Designing a minibinder for a putative anti-sigma-factor antagonist

The target is a putative anti-sigma-factor antagonist from Megalodesulfovibrio gigas.

Target sequence: MVTHRLVMTENIVAATVSALRQAAEQAMDSGATRLQLDLARVQDLDSVGLSVLIGISMSLQRAGGALELYNVRDEVFDIIHSMRLDKHFQVHRFPTERDATSS

Starting binder: SIKKNVKKLVKLAKELEKQKSKEGEQIAFVIEYIALFYEEVEENPENYEEDLKDLKKFVKFLYDVIETIGDKDNPVQQEVIEVYKEIMKEN

Folding the sequences together gives this model.
């Protein structure tokens, strides 16, 4: 299992998502089967951005790996969850004050 | 029927994959997700009413993707839009 980690510096939306697609393709071409995205700075996810994540996830799953999302903010998680994609992506939410102290 | 229209989407996704464009492949991945979800709907019919609402949401999401990255001169992509319209009319 070859893991590649990307720190997102832009939102995952149509205007900016081509760089993510390109970086993910390059990682998979280099043999990565697991891709870890740090979404701490990501506050917005539109339909095109989500479609790119779907394509990446399916490509990794075909290779026996996974797409993993880390530090996912509530507003981004809500979009993923509303599309039932939290069962498809491995999603790790950004800790909230409640999560950090009680669970 | 919903089932017939989802089968049409899957056939169109295979045609899009044959075109070898990045946009067509991306649209085909979204259709593949919809088809996988529909298989779950058929396996768990007790949730059909809620699942049909989610299916329509996913097909509307497919339409949004095509309108943003698609090619209005691509006849296969336009056929996908026509199937979307048929699904949205169904109860």
């Amino acid at each position: 299992m070859v893991t590649h980690r990307l720190v997102m510096t832009e939102n995952i939306v149509a205007a900016t998502v081509s760089a993510l697609r390109q970086a993910a393709e390059q990682a998979m071409d280099s043999g990565a089967t697991r891709l870890q995205l740090d979404l701490a700075r990501v506050q917005d996810l539109d339909s095109v951005g989500l479609s790119v994540l779907i394509g990446i996830s399916m490509s990794l799953q075909r290779a026996g790996g996974a797409l993993e999302l880390y530090n996912v903010r509530d507003e981004v998680f809500d979009i993923i969850h509303s599309m039932r994609l939290d069962k498809h992506f491995q999603v790790h939410r950004f800790p909230t004050e409640r999560d950090a102290t009680s669970s | 029927s919903i089932k017939k229209n989802v089968k049409k989407l899957v056939k169109l996704a295979k045609e899009l994959e044959k075109q070898k464009s990045k946009e067509g492949e991306q649209i085909a991945f979204v259709i593949e997700y919809i088809a996988l979800f529909y298989e779950e709907v058929e396996e768990n019919p007790e949730n059909y009413e809620e699942d049909l609402k989610d299916l329509k949401k996913f097909v509307k999401f497919l339409y949004d993707v095509i309108e943003t990255i698609g090619d209005k001169d691509n006849p296969v992509q336009q056929e996908v839009i026509e199937v979307y319209k048929e699904i949205m009319k169904e109860n």

Every structure and binding outcome here is a computed estimate, and none has been measured.

How would you characterise the impact of E32F and D64S on the bound state? The binder's E32, on helix 2, rests against target M58 and forms a salt bridge with target R62. Its D64, on helix 3, grazes target S47.

Prediction: The bound state is destabilised, so the start remains the running best. F32 hardly reaches either partner, suggesting that a ring fits poorly here, while S64 stays marginal.

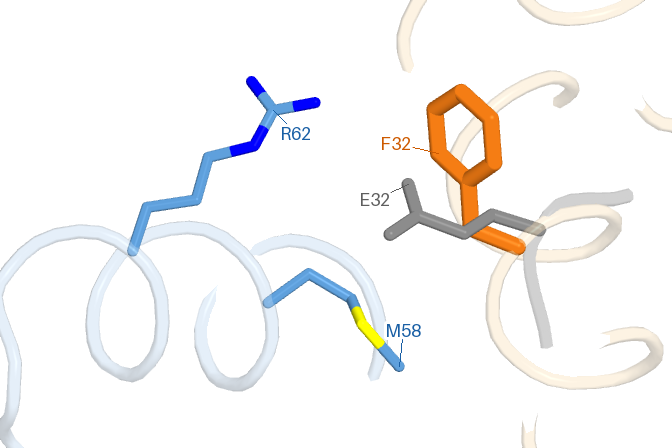
E32F beside target M58 and R62, with the old side chain gray, the new one orange and target residues blue. In every panel, a dashed line is a polar contact in that particular model; only those that persist from model to model count as bonds in the text.

Would you expect V10E and G24D to help this binder engage the target? These positions, on helices 1 and 2, make no lasting contact with it.

Prediction: No, engagement seems unaffected, and neither replacement is kept. Both acids also stay clear of the target, which probably explains the indifference.

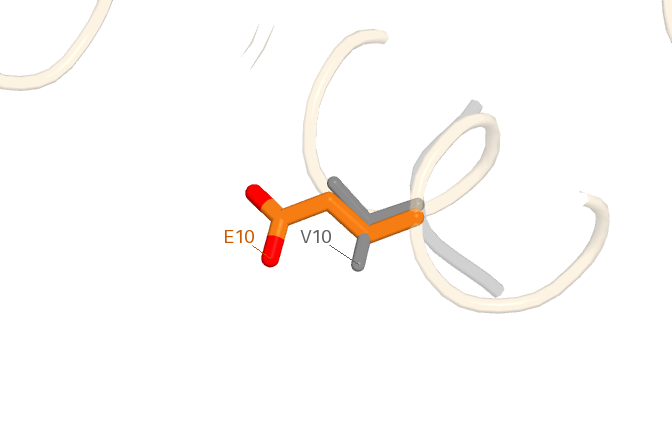
V10E, with no target residue close enough to draw.

Would ordering K22L with F58K give me a better binder? K22, on helix 2, pairs with target E25, and F58, on helix 3, lies against target M83 and R84.

Prediction: No, a far worse binder. L22 trades the salt bridge for contact with target R21. K58 hydrogen-bonds to the backbone of target M83, but partly burying a charge may cost more than that bond repays.

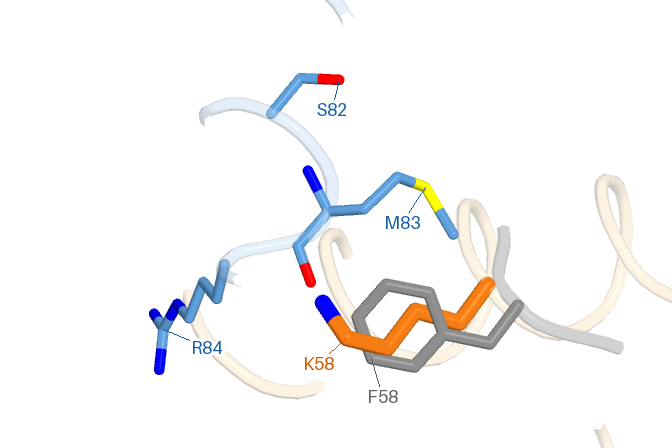
F58K with target S82, M83 and R84.

What do F29L and K57M do to the bound state? On helix 2, F29 covers target G55, M58 and R62. On helix 3, K57 touches target M83 and hydrogen-bonds to the backbone of target S82.

Prediction: It is greatly destabilised. L29 no longer reaches target R62, and M57 packs without the hydrogen bond. These sites may prefer polar groups, though the two effects cannot be separated.

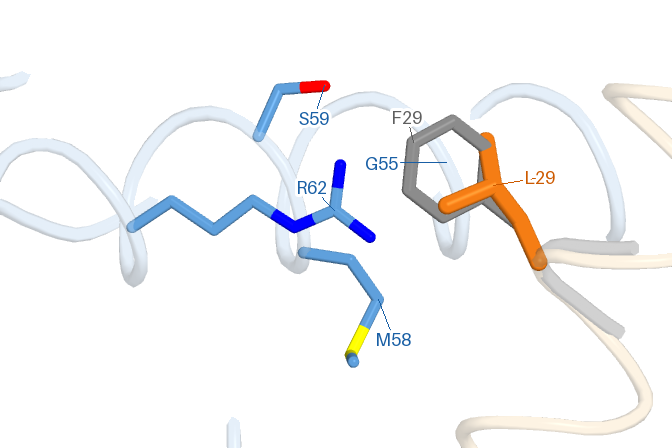
F29L with target G55, M58, S59 and R62.

Should K22R and F29N help engagement? We again begin with K22 paired with target E25, and F29 over target G55, M58 and R62.

Prediction: Yes, they should help, and this becomes the running best. N29 keeps target G55 and M58, where a compact, neutral, polar group may suit. R22 gives up the salt bridge and lies against the like-charged target R21, so its contacts offer no clear explanation.

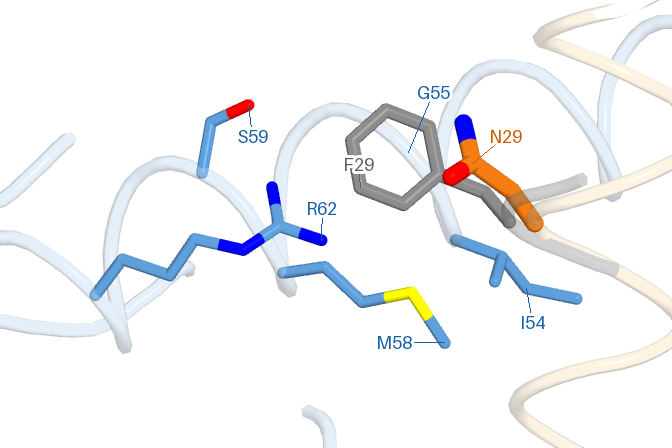
F29N with target I54, G55, M58, S59 and R62.

Would F61Y with D64E give me a better binder than I have now? F61, on helix 3, nestles among target S47, L50, S51, I54 and M83, while D64 only brushes target S47.

Prediction: No, a much worse one. Y61 loses target S51 and I54, perhaps because its hydroxyl is awkward in a largely nonpolar patch. E64 stays peripheral, and a new salt bridge from binder R22 to target E25 does not compensate.

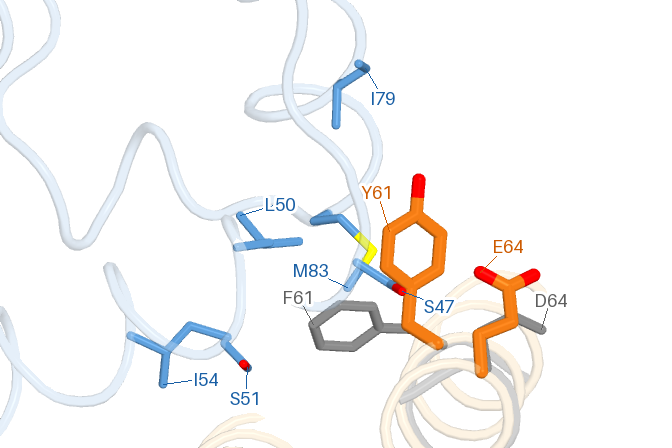
F61Y and D64E with target S47, L50, S51, I54, I79 and M83.

How does the bound state respond to E32K, L36I and F61M? E32 meets target M58 and R62, L36 on helix 2 has no regular partner, and F61 fills the patch around target L50.

Prediction: It is stabilised, and all three are carried forward. K32 keeps target M58 without the salt bridge, I36 skims target H88, and M61 holds target S47, L50 and M83. Binder Y33 gains target I54, and binder D64 hydrogen-bonds to target S47. Flexible methionine may let its neighbours settle, but the credit belongs to the set.

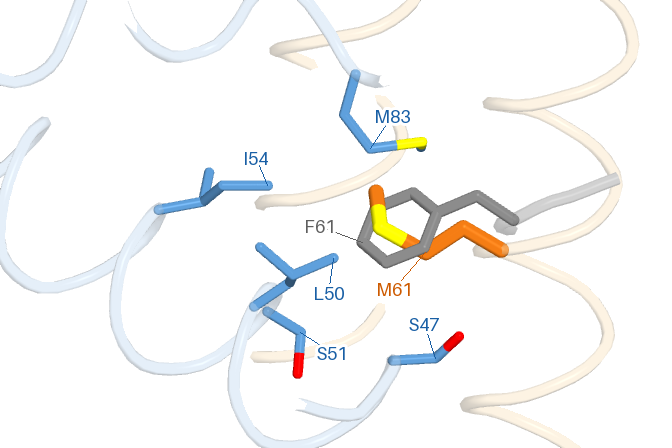
F61M with target S47, L50, S51, I54 and M83.

Would you expect E50I and M61L to help? The binder's E50 just reaches target R84 from helix 3, and M61 sits against target S47, L50 and M83.

Prediction: No, they should hinder engagement. L61 keeps the same partners, but I50 leaves the interface and binder D51 loses its salt bridge to target R84, a plausible cost.

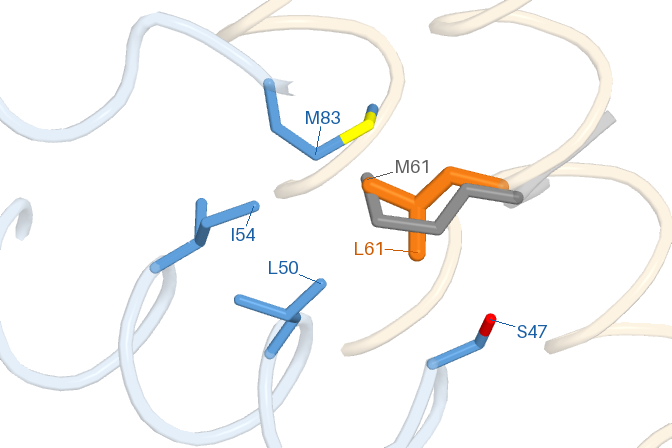
M61L with target S47, L50, I54 and M83.

Would ordering D54E and T68E, both on helix 3, improve my binder? D54 lies against target R84 in a salt bridge, and T68 touches target V48.

Prediction: No, it is far worse. E54 still touches target R84 but loses the bridge, and E68 brings a charge against the nonpolar target A14 and V48. Both the acid's reach and its surroundings probably matter.

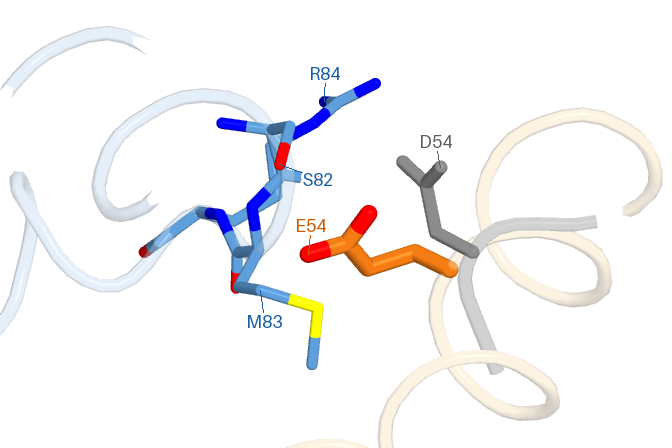
D54E with target S82, M83 and R84.

How would you judge the effect of N29D, E40N and M61I on the bound state? N29 contacts target G55 and M58, E40 on helix 2 grazes target K87 and H88, and M61 meets target S47, L50 and M83.

Prediction: It is strongly destabilised. D29 puts a charge against the same uncharged partners, N40 has no steady contact, and I61 loses target L50. The charge or isoleucine's branching could be responsible.

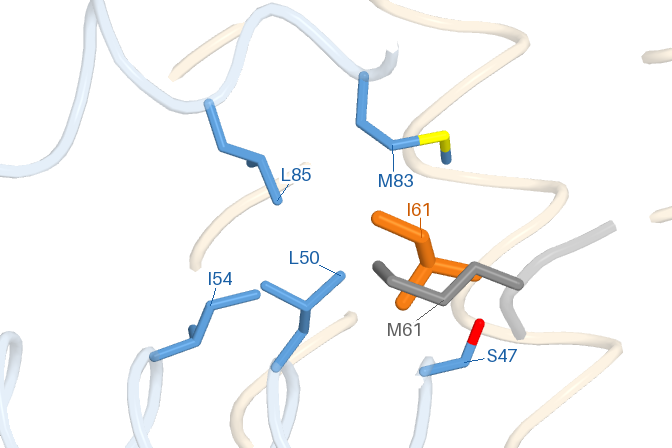
M61I with target S47, L50, I54, M83 and L85.

Will F37Y and M61L help the binder engage? F37, on helix 2, leans on target R84, and M61 occupies the patch around target L50.

Prediction: No, they should hinder it severely. Y37 adds a hydrogen bond to target R84 and L61 retains its partners, but binder D54 stops packing there against R84 and binder K57 loses its bond to target S82. One new bond may unsettle a larger arrangement.

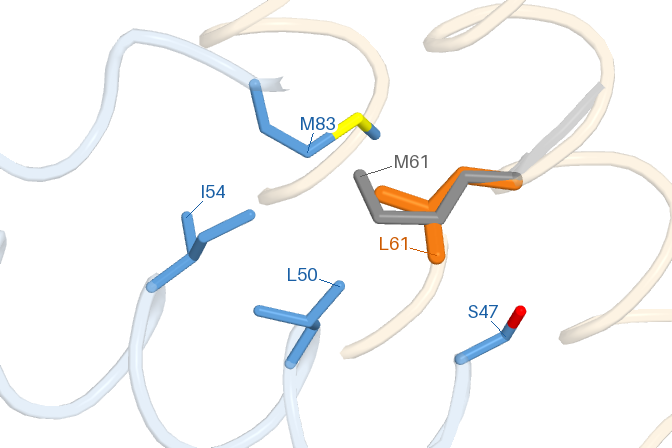
M61L with target S47, L50, I54 and M83.

Do I get a better binder from Y33L and E50Q? Y33, on helix 2, touches target I54, L85 and H88 and hydrogen-bonds to the backbone of target M83. E50 skims target R84.

Prediction: No, a worse one. L33 loses target L85 and the backbone bond, and Q50 makes no lasting contact. Tyrosine's reach and hydrogen bonding are probably missed.

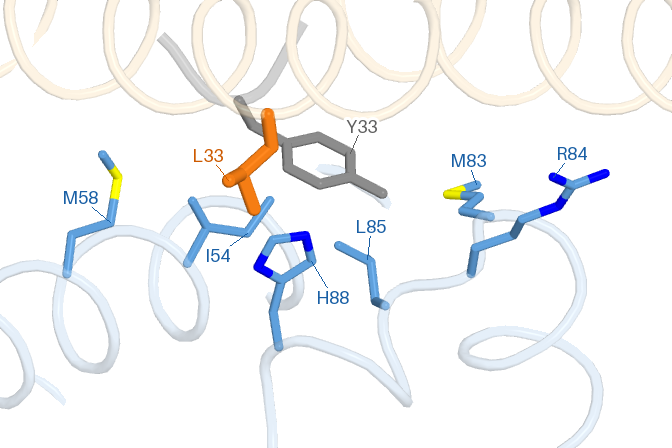
Y33L with target I54, M58, M83, R84, L85 and H88.

What happens to the bound state with R22E and K60R? R22 sits against the like charge of target R21, while K60, on helix 3, has no steady partner.

Prediction: It is destabilised. E22 forms a salt bridge with target R21 and R60 stays out of contact, so the contacts do not explain this round.

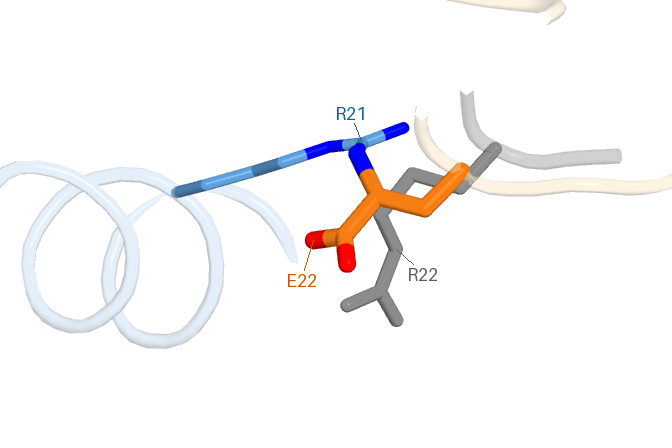
R22E with target R21.

Would you expect help from Y33W, F37V and E40Q? Y33 spans target I54, L85 and H88 and bonds to target M83. F37 rests on target R84, and E40 brushes target K87 and H88.

Prediction: No, engagement should suffer. W33 preserves tyrosine's contacts and adds target R84, which V37 and Q40 scarcely reach. Losing the ring at binder position 37 may be the cost.

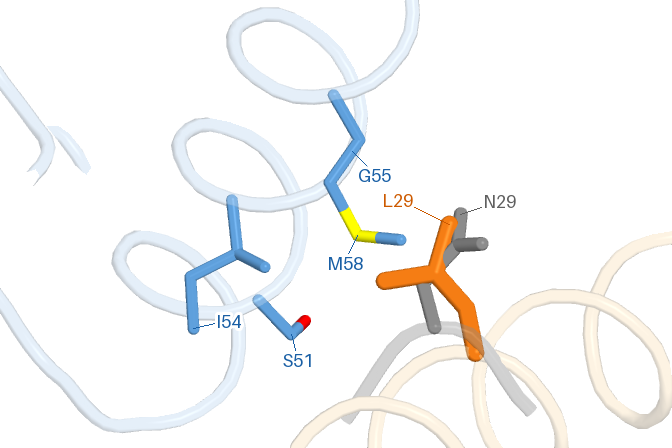
N29L with target S51, I54, G55 and M58.

Let us take the round with N29L and F37S, which comes just before that last trio in order and starts from the same running best. Would ordering it give me a better binder? N29 touches target G55 and M58, and F37 supports target R84.

Prediction: No, a far worse one. L29 adds target I54, but S37 leaves target R84, as does binder F58, and binder Y33 trades its bond to target M83 for one to target H88. Stripping the packing from R84 may outweigh the gains.

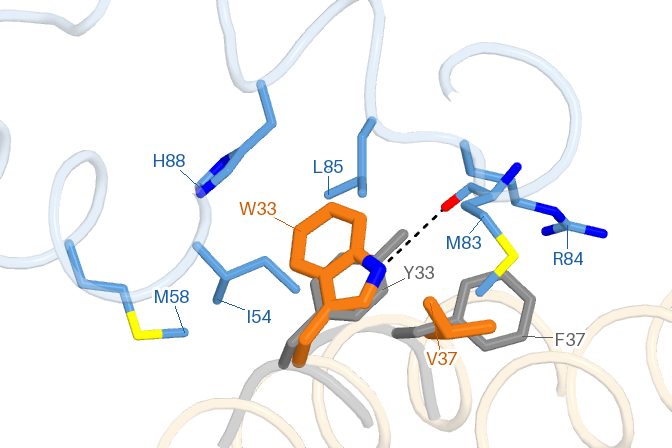
Y33W and F37V with target I54, M58, M83, R84, L85 and H88.

How would you characterise the bound state after V30A, Y33L and K57Q? V30, on helix 2, touches target S51, while Y33 and K57 bond to the target backbone at M83 and S82 respectively.

Prediction: It is greatly destabilised. A30 falls out of contact and Q57 only grazes target M83. L33 keeps target I54, L85 and H88, but both backbone bonds vanish, and the losses probably add up.

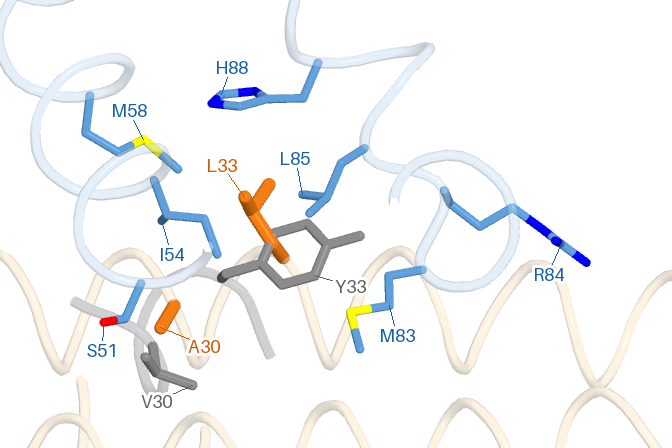
Y33L and V30A with target S51, I54, M58, M83, R84, L85 and H88.

Should R22Y and Y33V aid engagement? R22 lies on target R21, and Y33 reaches target I54, L85, H88 and the M83 backbone.

Prediction: No, they should hinder it greatly. Y22 hydrogen-bonds to target R21, but V33 retains only target H88. Valine seems too short for this site and has no side-chain donor.

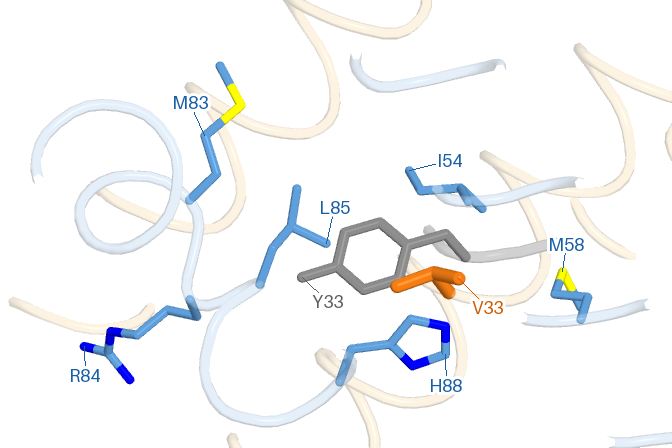
Y33V with target I54, M58, M83, R84, L85 and H88.

Would ordering F58I with D64N give me a better binder? F58 rests on target M83 and R84, and D64 hydrogen-bonds to target S47.

Prediction: Yes, a better binder, and both are kept. I58 holds target M83 and N64 preserves the bond to target S47. Although binder K57 loses its backbone bond, binder Y33 gains one to target R84 and binder M61 reaches target I54. The smaller nonpolar side chain may allow a closer fit, though neither replacement is tested alone.

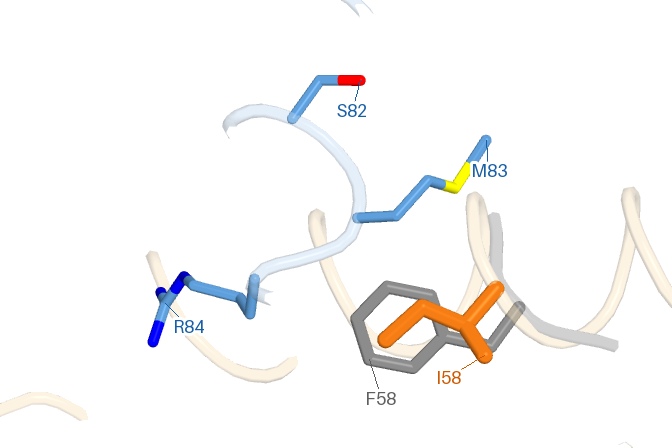
F58I with target S82, M83 and R84.

This design is the overall best, carrying K22R, F29N, E32K, L36I, F58I, F61M and D64N. It is predicted to bind far better than the start, with a confidently modelled interface.

Final binder: SIKKNVKKLVKLAKELEKQKSREGEQIANVIKYIAIFYEEVEENPENYEEDLKDLKKIVKMLYNVIETIGDKDNPVQQEVIEVYKEIMKEN

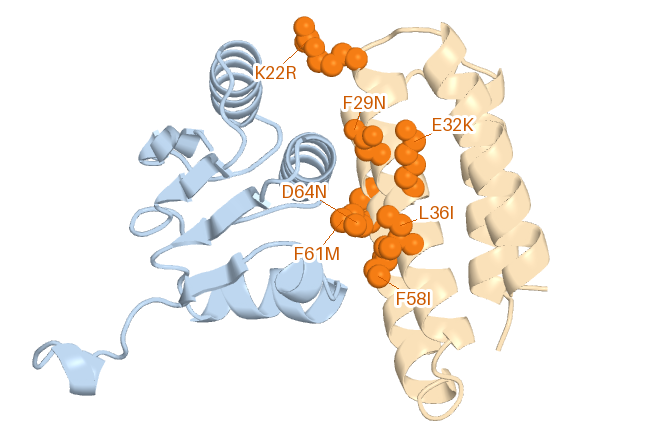
The final complex, with the target pale blue, the binder pale orange and side chains that differ from the start as orange spheres.

So what does this target want? Every round combines replacements, so these preferences are inferred. On binder helix 2, the predictions favour tyrosine at 33, packing against target I54, L85 and H88 while bonding to the nearby backbone. They also favour a small neutral amide at 29, and retain binder Q26 and V30 against target S51. Target R84 is best met by binder F37 and the short acids D51 and D54.

On helix 3, the predictions favour a compact nonpolar residue at 58 for target M83, flexible methionine at 61 for target L50 and I54, a hydrogen-bonding partner at 64 for target S47, and uncharged residues at 68 and 69 for target V48. They argue against aliphatic residues at 33, small ones at 37, leucine or aspartate at 29, lysine at 58, and tyrosine or branched side chains at 61. An added salt bridge or hydrogen bond is no guarantee of better predicted binding.